# Binding a charged loop and helix on a DUF4160 protein

A protein surface rich in charged side chains poses a particular chemical problem: water already solvates those charges well, so a binder gains from pairing with them only if the geometry repays the cost of displacing it. The site considered here, on a DUF4160 domain-containing protein from Leptolyngbyaceae, comprised a loop bearing glutamates and an arginine, and a neighboring helix bearing basic residues and a leucine.

Target sequence: MVPTLLQTGDIRILVYPGDHPPIHVHVVTKDRSLEVKINISGSEPIEMRPAKDERMKTTAKHTRQALKLCSDNLEMLRVGAEKYYAAQ

Starting minibinder, 73 residues: MSEKEKLYEEFKKRVNEIKEAYKNGASEEELDKAIDQFRKVLDEHEEKNPGENEAVFIKIRVLLRRLALLLAQ

Predicted complex (target, then binder):
């Protein structure tokens, strides 16, 4: 089961089992056409490049929305992600 | 100036150019196209030198994040 930490409009912010540090979230559209990883380990969330074996695409607009949502909700997202991984 | 410092300054200059375009009324489409090009060039540099340049790429990603938040106002 993949928990949704936040859902607003067409965007969901998720954590996946087996994700590796640094602590990050996946910000996806409802239709799953766009996905971006956002590093939430520091005071300023930043976009992470996909790993070589990952296939995900984003746009400047989606990434901008993701960065704003993660910045505005940083503590809640970090607590939620940490709680999820502590329960695994 | 080291190669890492030159790389950071090059991206910082590009961020400033996008900021100026925004101030001068560039359309959302024009700004997004410039940002997508920025992101493509950044991804190419990171792919060539993973690990050794991680700190400079993080700094560049912070510049991009700050630009993104400015444009999201």
């Amino acid at each position: 089961m993949v928990p949704t930490l936040l859902q607003t409009g067409d965007i969901r912010i998720l954590v996946y089992p087996g994700d590796h540090p640094p602590i990050h979230v996946h910000v996806v559209t409802k239709d799953r056409s766009l996905e971006v990883k956002i590093n939430i380990s520091g005071s300023e969330p930043i976009e992470m490049r996909p790993a070589k074996d990952e296939r995900m695409k984003t746009t400047a607009k989606h990434t901008r929305q993701a960065l704003k949502l993660c910045s505005d909700n940083l503590e809640m997202l970090r607590v939620g992600a940490e709680k999820y991984y502590a329960a695994q | 100036m080291s190669e890492k410092e030159k790389l950071y300054e090059e991206f910082k200059k590009r961020v400033n150019e996008i900021k100026e375009a925004y101030k001068n009324g560039a359309s959302e489409e024009e700004l997004d196209k410039a940002i997508d090009q920025f992101r493509k060039v950044l991804d190419e540099h990171e792919e060539k030198n993973p690990g050794e340049n991680e700190a400079v790429f993080i700094k560049i990603r912070v510049l991009l994040r700050r630009l993104a938040l400015l444009l999201a106002q």

All structures and changes in binding were predicted by computation, and none was checked by experiment. Each candidate was built from, and compared with, the best design at that point, called the baseline. Substitutions always refer to the binder.

## The acidic face of binder helix 2

The first candidate combined E28Q and D32I. Both original carboxylates formed salt bridges with target R64, and D32 also rested against target A60. The pair was predicted to weaken binding greatly, and no reliable complex emerged. Leaving the arginine without either acidic partner was the likely cost, although the two substitutions could not be separated.

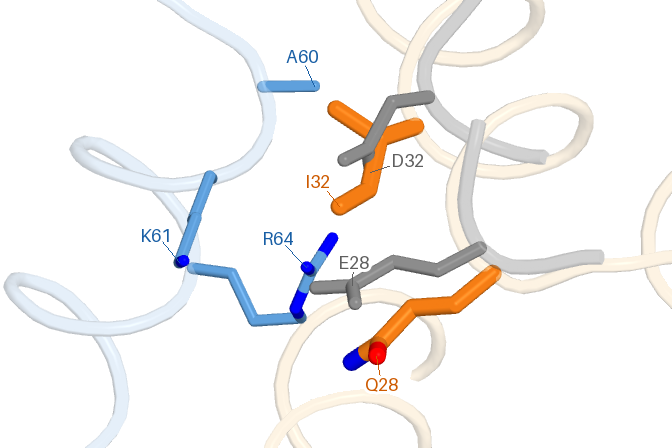
E28Q and D32I overlaid on the earlier pose near target A60, K61 and R64, with old side chains gray, new ones orange and target residues blue. These views use one predicted model apiece and draw its polar contacts as dashes; the description keeps to bonds found in a majority of the models.

D36R and E46D came next. Binder D36 had hydrogen-bonded to the backbone of target A60, while binder E46 had paired with target R49. This candidate was computed to be strongly unfavorable and had no dependable pose. Either the bulky charge reversal or the shortened acid could have been responsible.

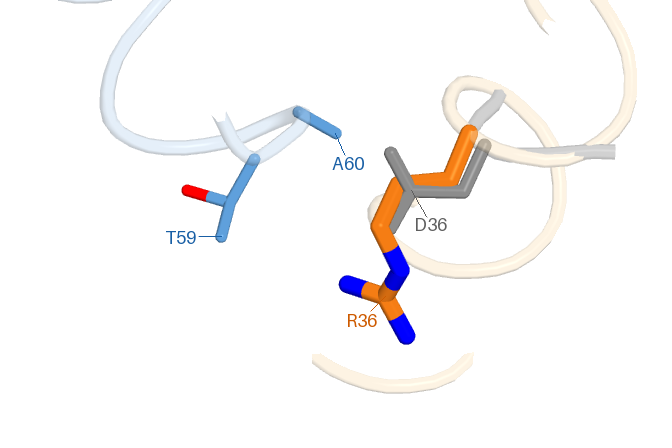
D36R overlaid on the earlier pose beside target T59 and A60.

## Binder helix 3 and the target loop

R65H replaced an arginine that lay across target E44, P45 and L67, forming a salt bridge with E44 and a hydrogen bond with target S71. Much worse binding was predicted, and the binder could not be placed with confidence. A rigid imidazole probably fitted poorly where a flexible chain had threaded between loop and helix.

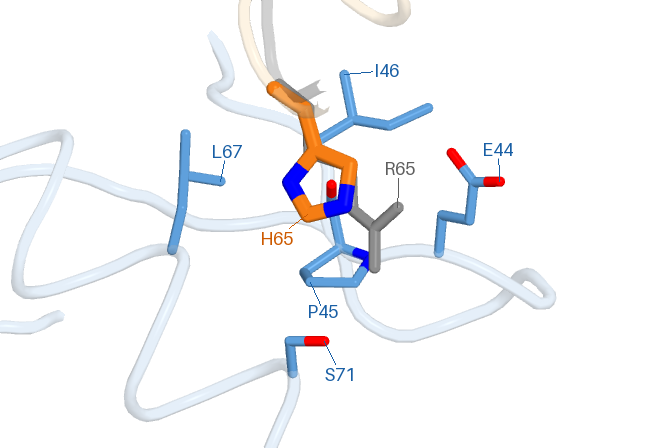
R65H among target E44, P45, I46, L67 and S71.

The adjacent binder R66, also paired with target E44, was changed by R66K. The substitution was predicted to weaken binding substantially. Lysine made no persistent target contact, and the interface shifted, with binder D43 leaving target R49 and binder I58 leaving target I46. Positive charge alone therefore seemed insufficient; the reach and broad hydrogen-bonding edge of arginine may have mattered.

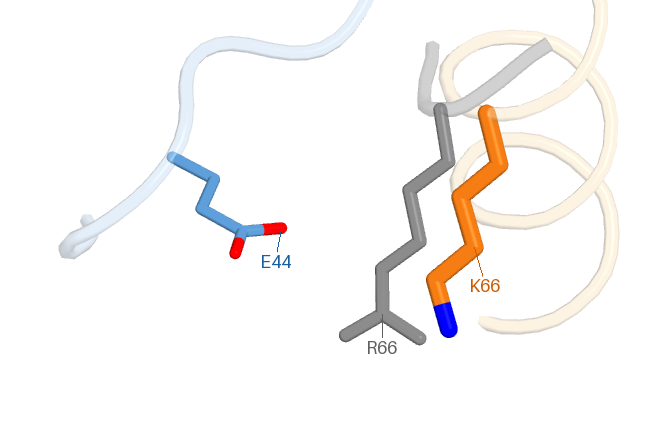
R66K beside target E44.

Another candidate joined E47D, at a binder glutamate that only grazed target R49, with A68R, at an alanine resting on target R64. It was computed to be favorable, and both substitutions entered the baseline. Binder D47 formed a salt bridge with target R49, while binder R68 paired with target E47 and lay against target T63 and L67. Binder L64 also met target E47, whereas binder R39 lost its salt bridge to that residue. Better engagement of the loop plausibly explained the gain, but neither substitution was tested alone in this background.

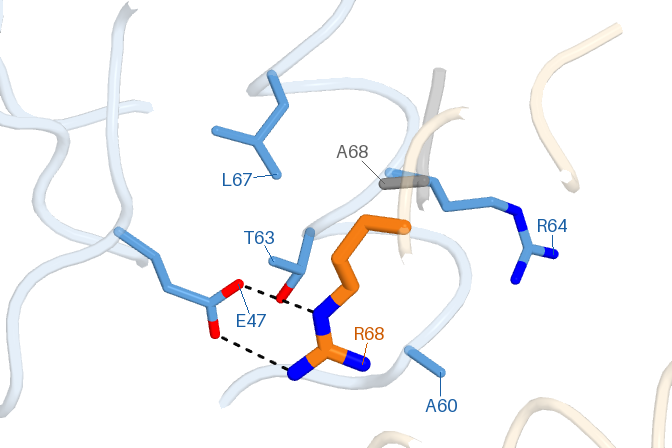
A68R among target E47, A60, T63, R64 and L67.

In the new baseline, binder R65 contacted target E44, P45 and S71, and binder L69 covered target L67 and K68. Substituting them together, as R65E and L69A, was predicted to make binding far worse and left the pose unresolved. An acid near target E44 could have been repelled, and alanine offered less nonpolar surface.

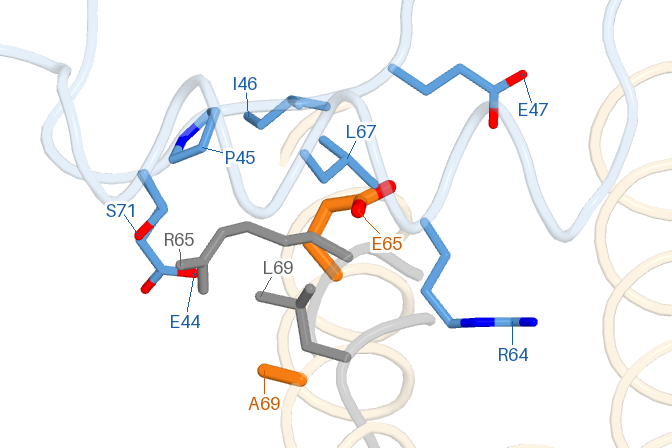
R65E and L69A near target E44, P45, I46, E47, R64, L67 and S71.

## Around the target's arginines and the loop–helix junction

D43E lengthened a binder aspartate that leaned on target R49. The change was computed to be highly unfavorable, yielding no credible complex. The contacts did not explain so large an effect from one methylene.

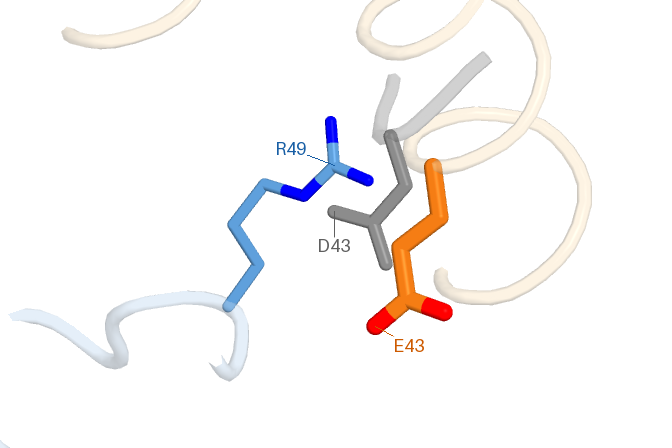
D43E beside target R49.

R65Y was then paired with A72Q, altering the binder arginine between the target's loop and helix and an alanine that brushed target R64 and K68. This candidate was predicted to bind much worse, without a well-defined pose. Tyrosine may have shared histidine's difficulty in fitting a ring there, though the glutamine could also have contributed.

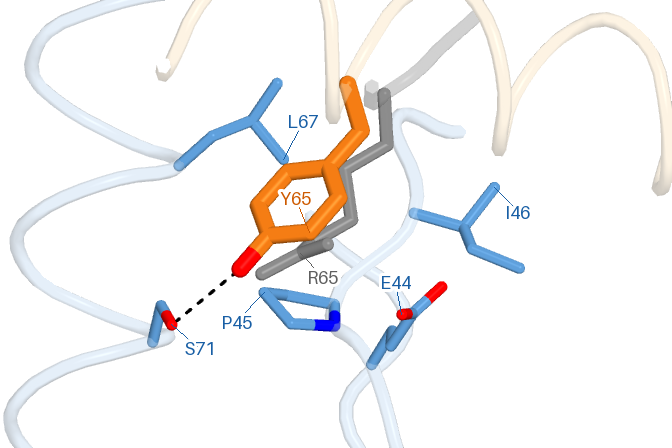
R65Y among target E44, P45, I46, L67 and S71.

E28K reversed the charge of a binder residue paired with target R64. A large weakening of binding was predicted, and no trustworthy arrangement was found. This single substitution implicated position 28 directly, presumably because an attraction to the arginine became a repulsion.

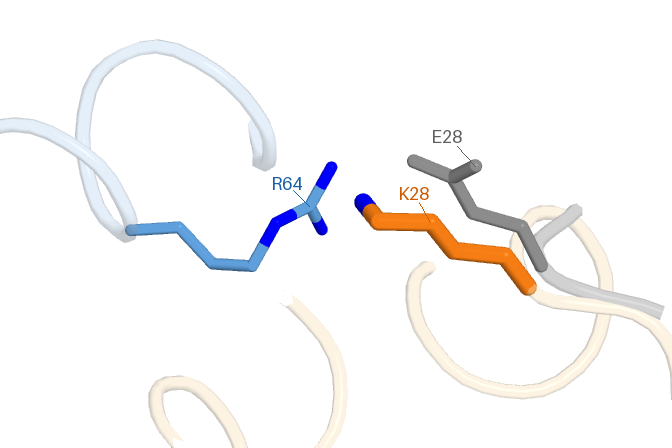
E28K overlaid on the earlier pose beside target R64.

R65S removed the long side chain that had reached target E44, P45 and S71. The candidate was predicted to bind better and became the baseline. Serine hydrogen-bonded to the backbone of target E47 and touched target L67; binder R68 gained packing against target E47, while binder R61 lost its backbone hydrogen bond there. A small hydroxyl side chain apparently fitted close to the loop, as the rings and glutamate may not have, and this outweighed the lost salt bridge.

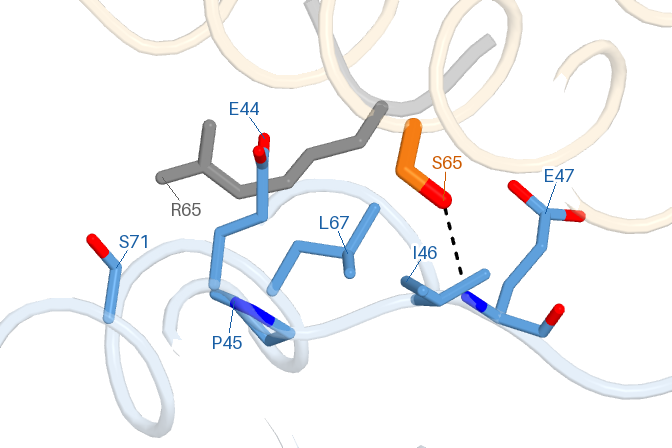
R65S among target E44, P45, I46, E47, L67 and S71.

## Side chains facing the ends of the target loop

D36A and R66I removed, respectively, a binder aspartate now only skimming target A60 and the arginine paired with target E44. Together they were computed to be very unfavorable, and the pose became uncertain. Given the lysine result, losing R66 was the more likely cause.

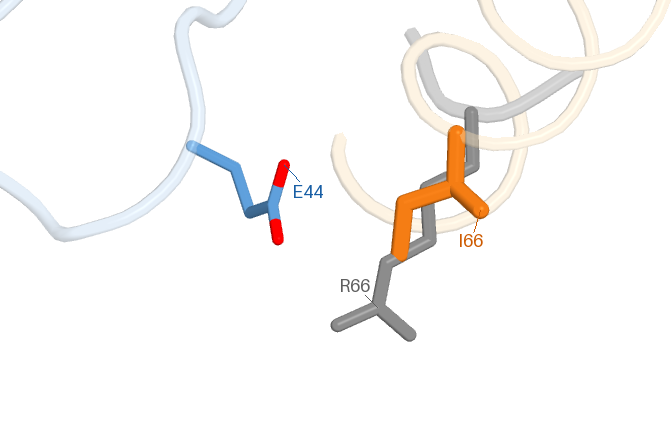
R66I beside target E44.

The next candidate carried E46W and S65R. Binder E46 had formed a salt bridge with target R49, and binder S65 had bonded to the loop backbone. Binding was predicted to weaken sharply, with no convincing placement. Arginine had been accommodated at 65 in earlier baselines, so its return seemed an incomplete explanation; exchanging an acid for a bulky indole probably added to the loss.

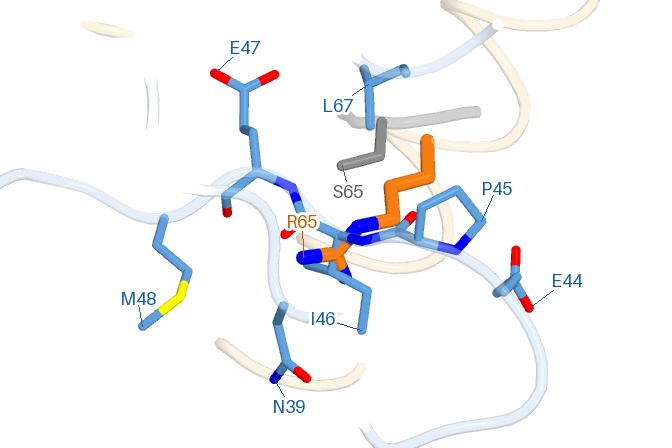
S65R overlaid on the earlier pose near target N39, E44, P45, I46, E47, M48 and L67.

E46Y altered the same partner of target R49, alongside L69V at a binder leucine spanning target L67, K68 and S71. The combination was predicted to bind far worse. Tyrosine still lay against R49 but could not form a salt bridge, and valine reached only L67. Binder D43 paired with R49 instead, evidently without compensating, and binder L64 and R68 lost packing on target E47.

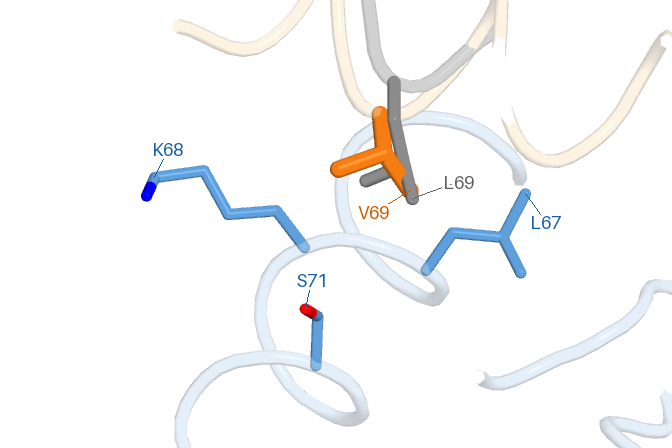
L69V beside target L67, K68 and S71.

## Packing along binder helix 3

R61L replaced a binder arginine lying against the like-charged target R49, while L69Y enlarged the leucine on the target helix. These substitutions were computed to be markedly unfavorable, and no reliable pose remained. Any relief of repulsion might have been overwhelmed by crowding from tyrosine, but their separate effects were unknown.

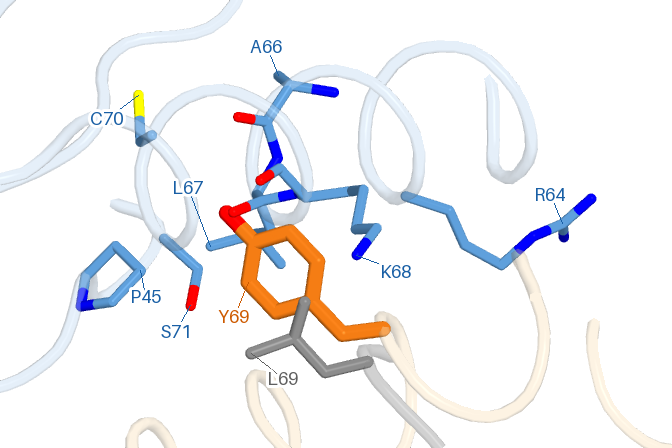
L69Y overlaid on the earlier pose near target P45, R64, A66, L67, K68, C70 and S71.

R68I exchanged the binder arginine that paired with target E47 and lay on target T63 and L67. Predicted binding was essentially unchanged, and the baseline was retained. Isoleucine packed against target T63, R64 and L67, while binder R39 recovered its salt bridge with target E47 and binder I35 and D36 re-engaged target A60. These contacts probably offset the loss.

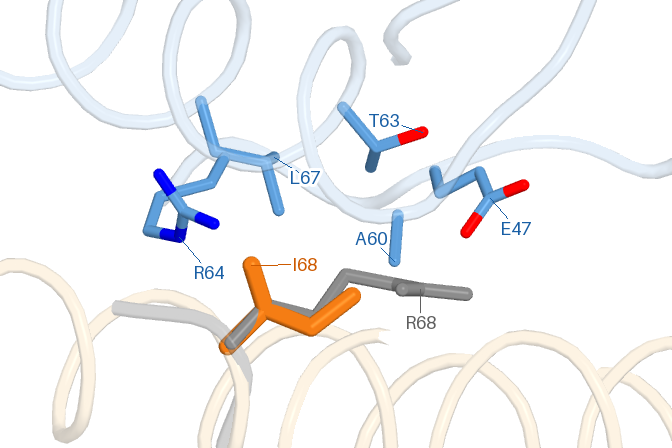
R68I among target E47, A60, T63, R64 and L67.

R68N placed a small amide at that same position, between target E47 and L67. It too was computed to be roughly neutral and was not adopted. Asparagine hydrogen-bonded to target R64 and touched L67, and binder R39 again took over the salt bridge. Position 68 thus appeared tolerant, perhaps because target E47 had an alternative partner.

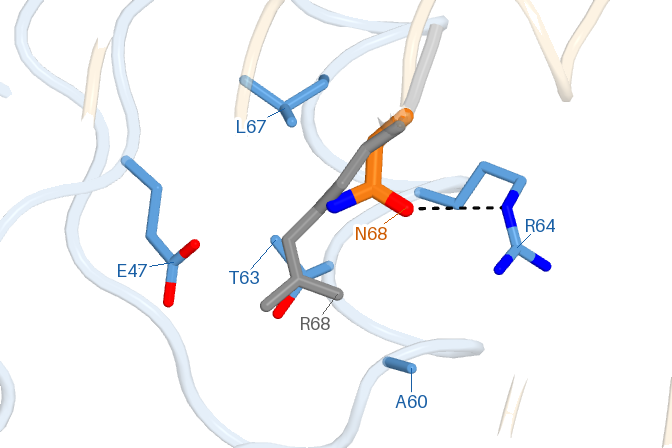
R68N among target E47, A60, T63, R64 and L67.

L64A shortened a binder leucine that lay against target E47. The candidate was predicted to bind worse. Alanine kept no steady contact, suggesting that leucine had usefully covered the glutamate's nonpolar stem. Both replacements at 68 had also lost this contact, but with compensating gains elsewhere.

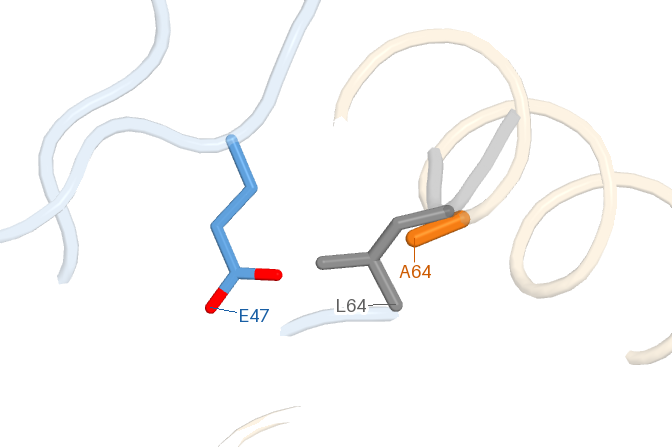
L64A beside target E47.

## The margins of the interface

D43E was revisited together with E54A. Binder D43 now made only a glancing contact with target R49, and binder E54 had no regular target partner. The pair was predicted to strengthen binding and was carried forward. E43 packed against R49, while A54 remained out of contact. Since D43E alone had fared badly earlier, its effect probably depended on E54A or on the intervening R65S; the contacts did not distinguish these possibilities.

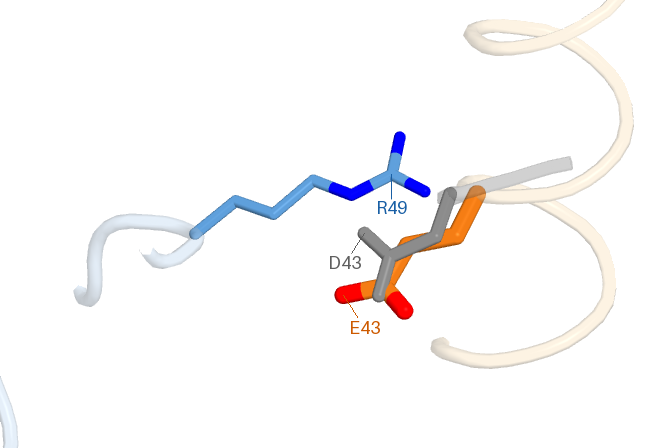
D43E, made together with E54A, beside target R49.

L69A and L71I changed two binder leucines, the former on target L67 and K68 and the latter on target R64. The computed effect was strongly unfavorable. I71 still met R64, but A69 lost steady contact, and binder L64 left target E47. Lost packing at 69 was the likelier cause, although that position was never varied alone.

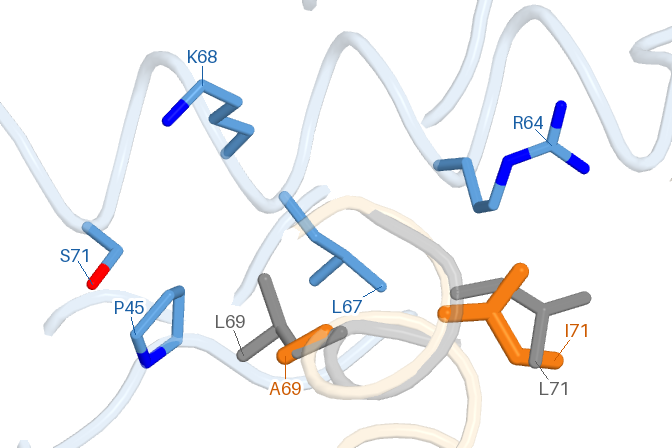
L69A and L71I near target P45, R64, L67, K68 and S71.

## What the site asks of a binder

The best design carried D43E, E47D, E54A, R65S and A68R. It had a confidently modelled interface and was predicted to bind far better than the start.

Final sequence: MSEKEKLYEEFKKRVNEIKEAYKNGASEEELDKAIDQFRKVLEEHEDKNPGENAAVFIKIRVLLSRLRLLLAQ

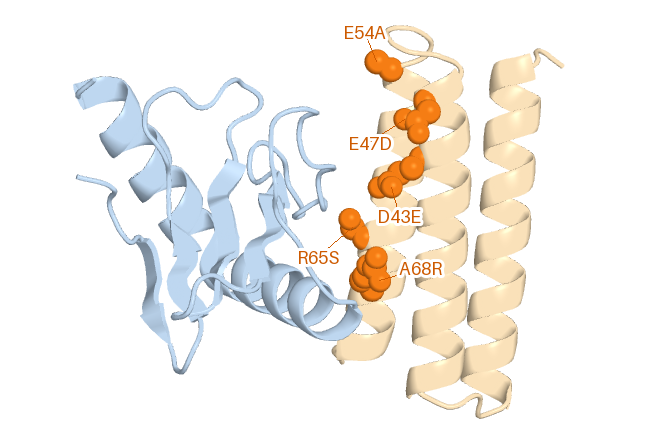
The final complex, with the target pale blue, the binder pale orange and side chains that differ from the start shown as orange spheres.

The predictions favored acids at binder positions 28 and 32 facing target R64, and at 46 and 47 facing target R49, with glutamate at 43 favored only in the later context. On binder helix 3, they favored arginine at 66 for target E44, a small serine at 65 for the backbone of target E47, and leucines at 64 and 69 for packing on target E47 and on target L67 and K68. Position 68 accepted arginine, isoleucine or asparagine.

They disfavored charge reversal at 28, lysine at 66, alanine at 64 and histidine at 65. On the weaker evidence of paired substitutions, they also argued against tyrosine or glutamate at 65, replacing E46, and shrinking or enlarging L69. Overall, the computed preference was for complementary charges of suitable reach, surrounding a closely fitted serine and its neighboring leucines.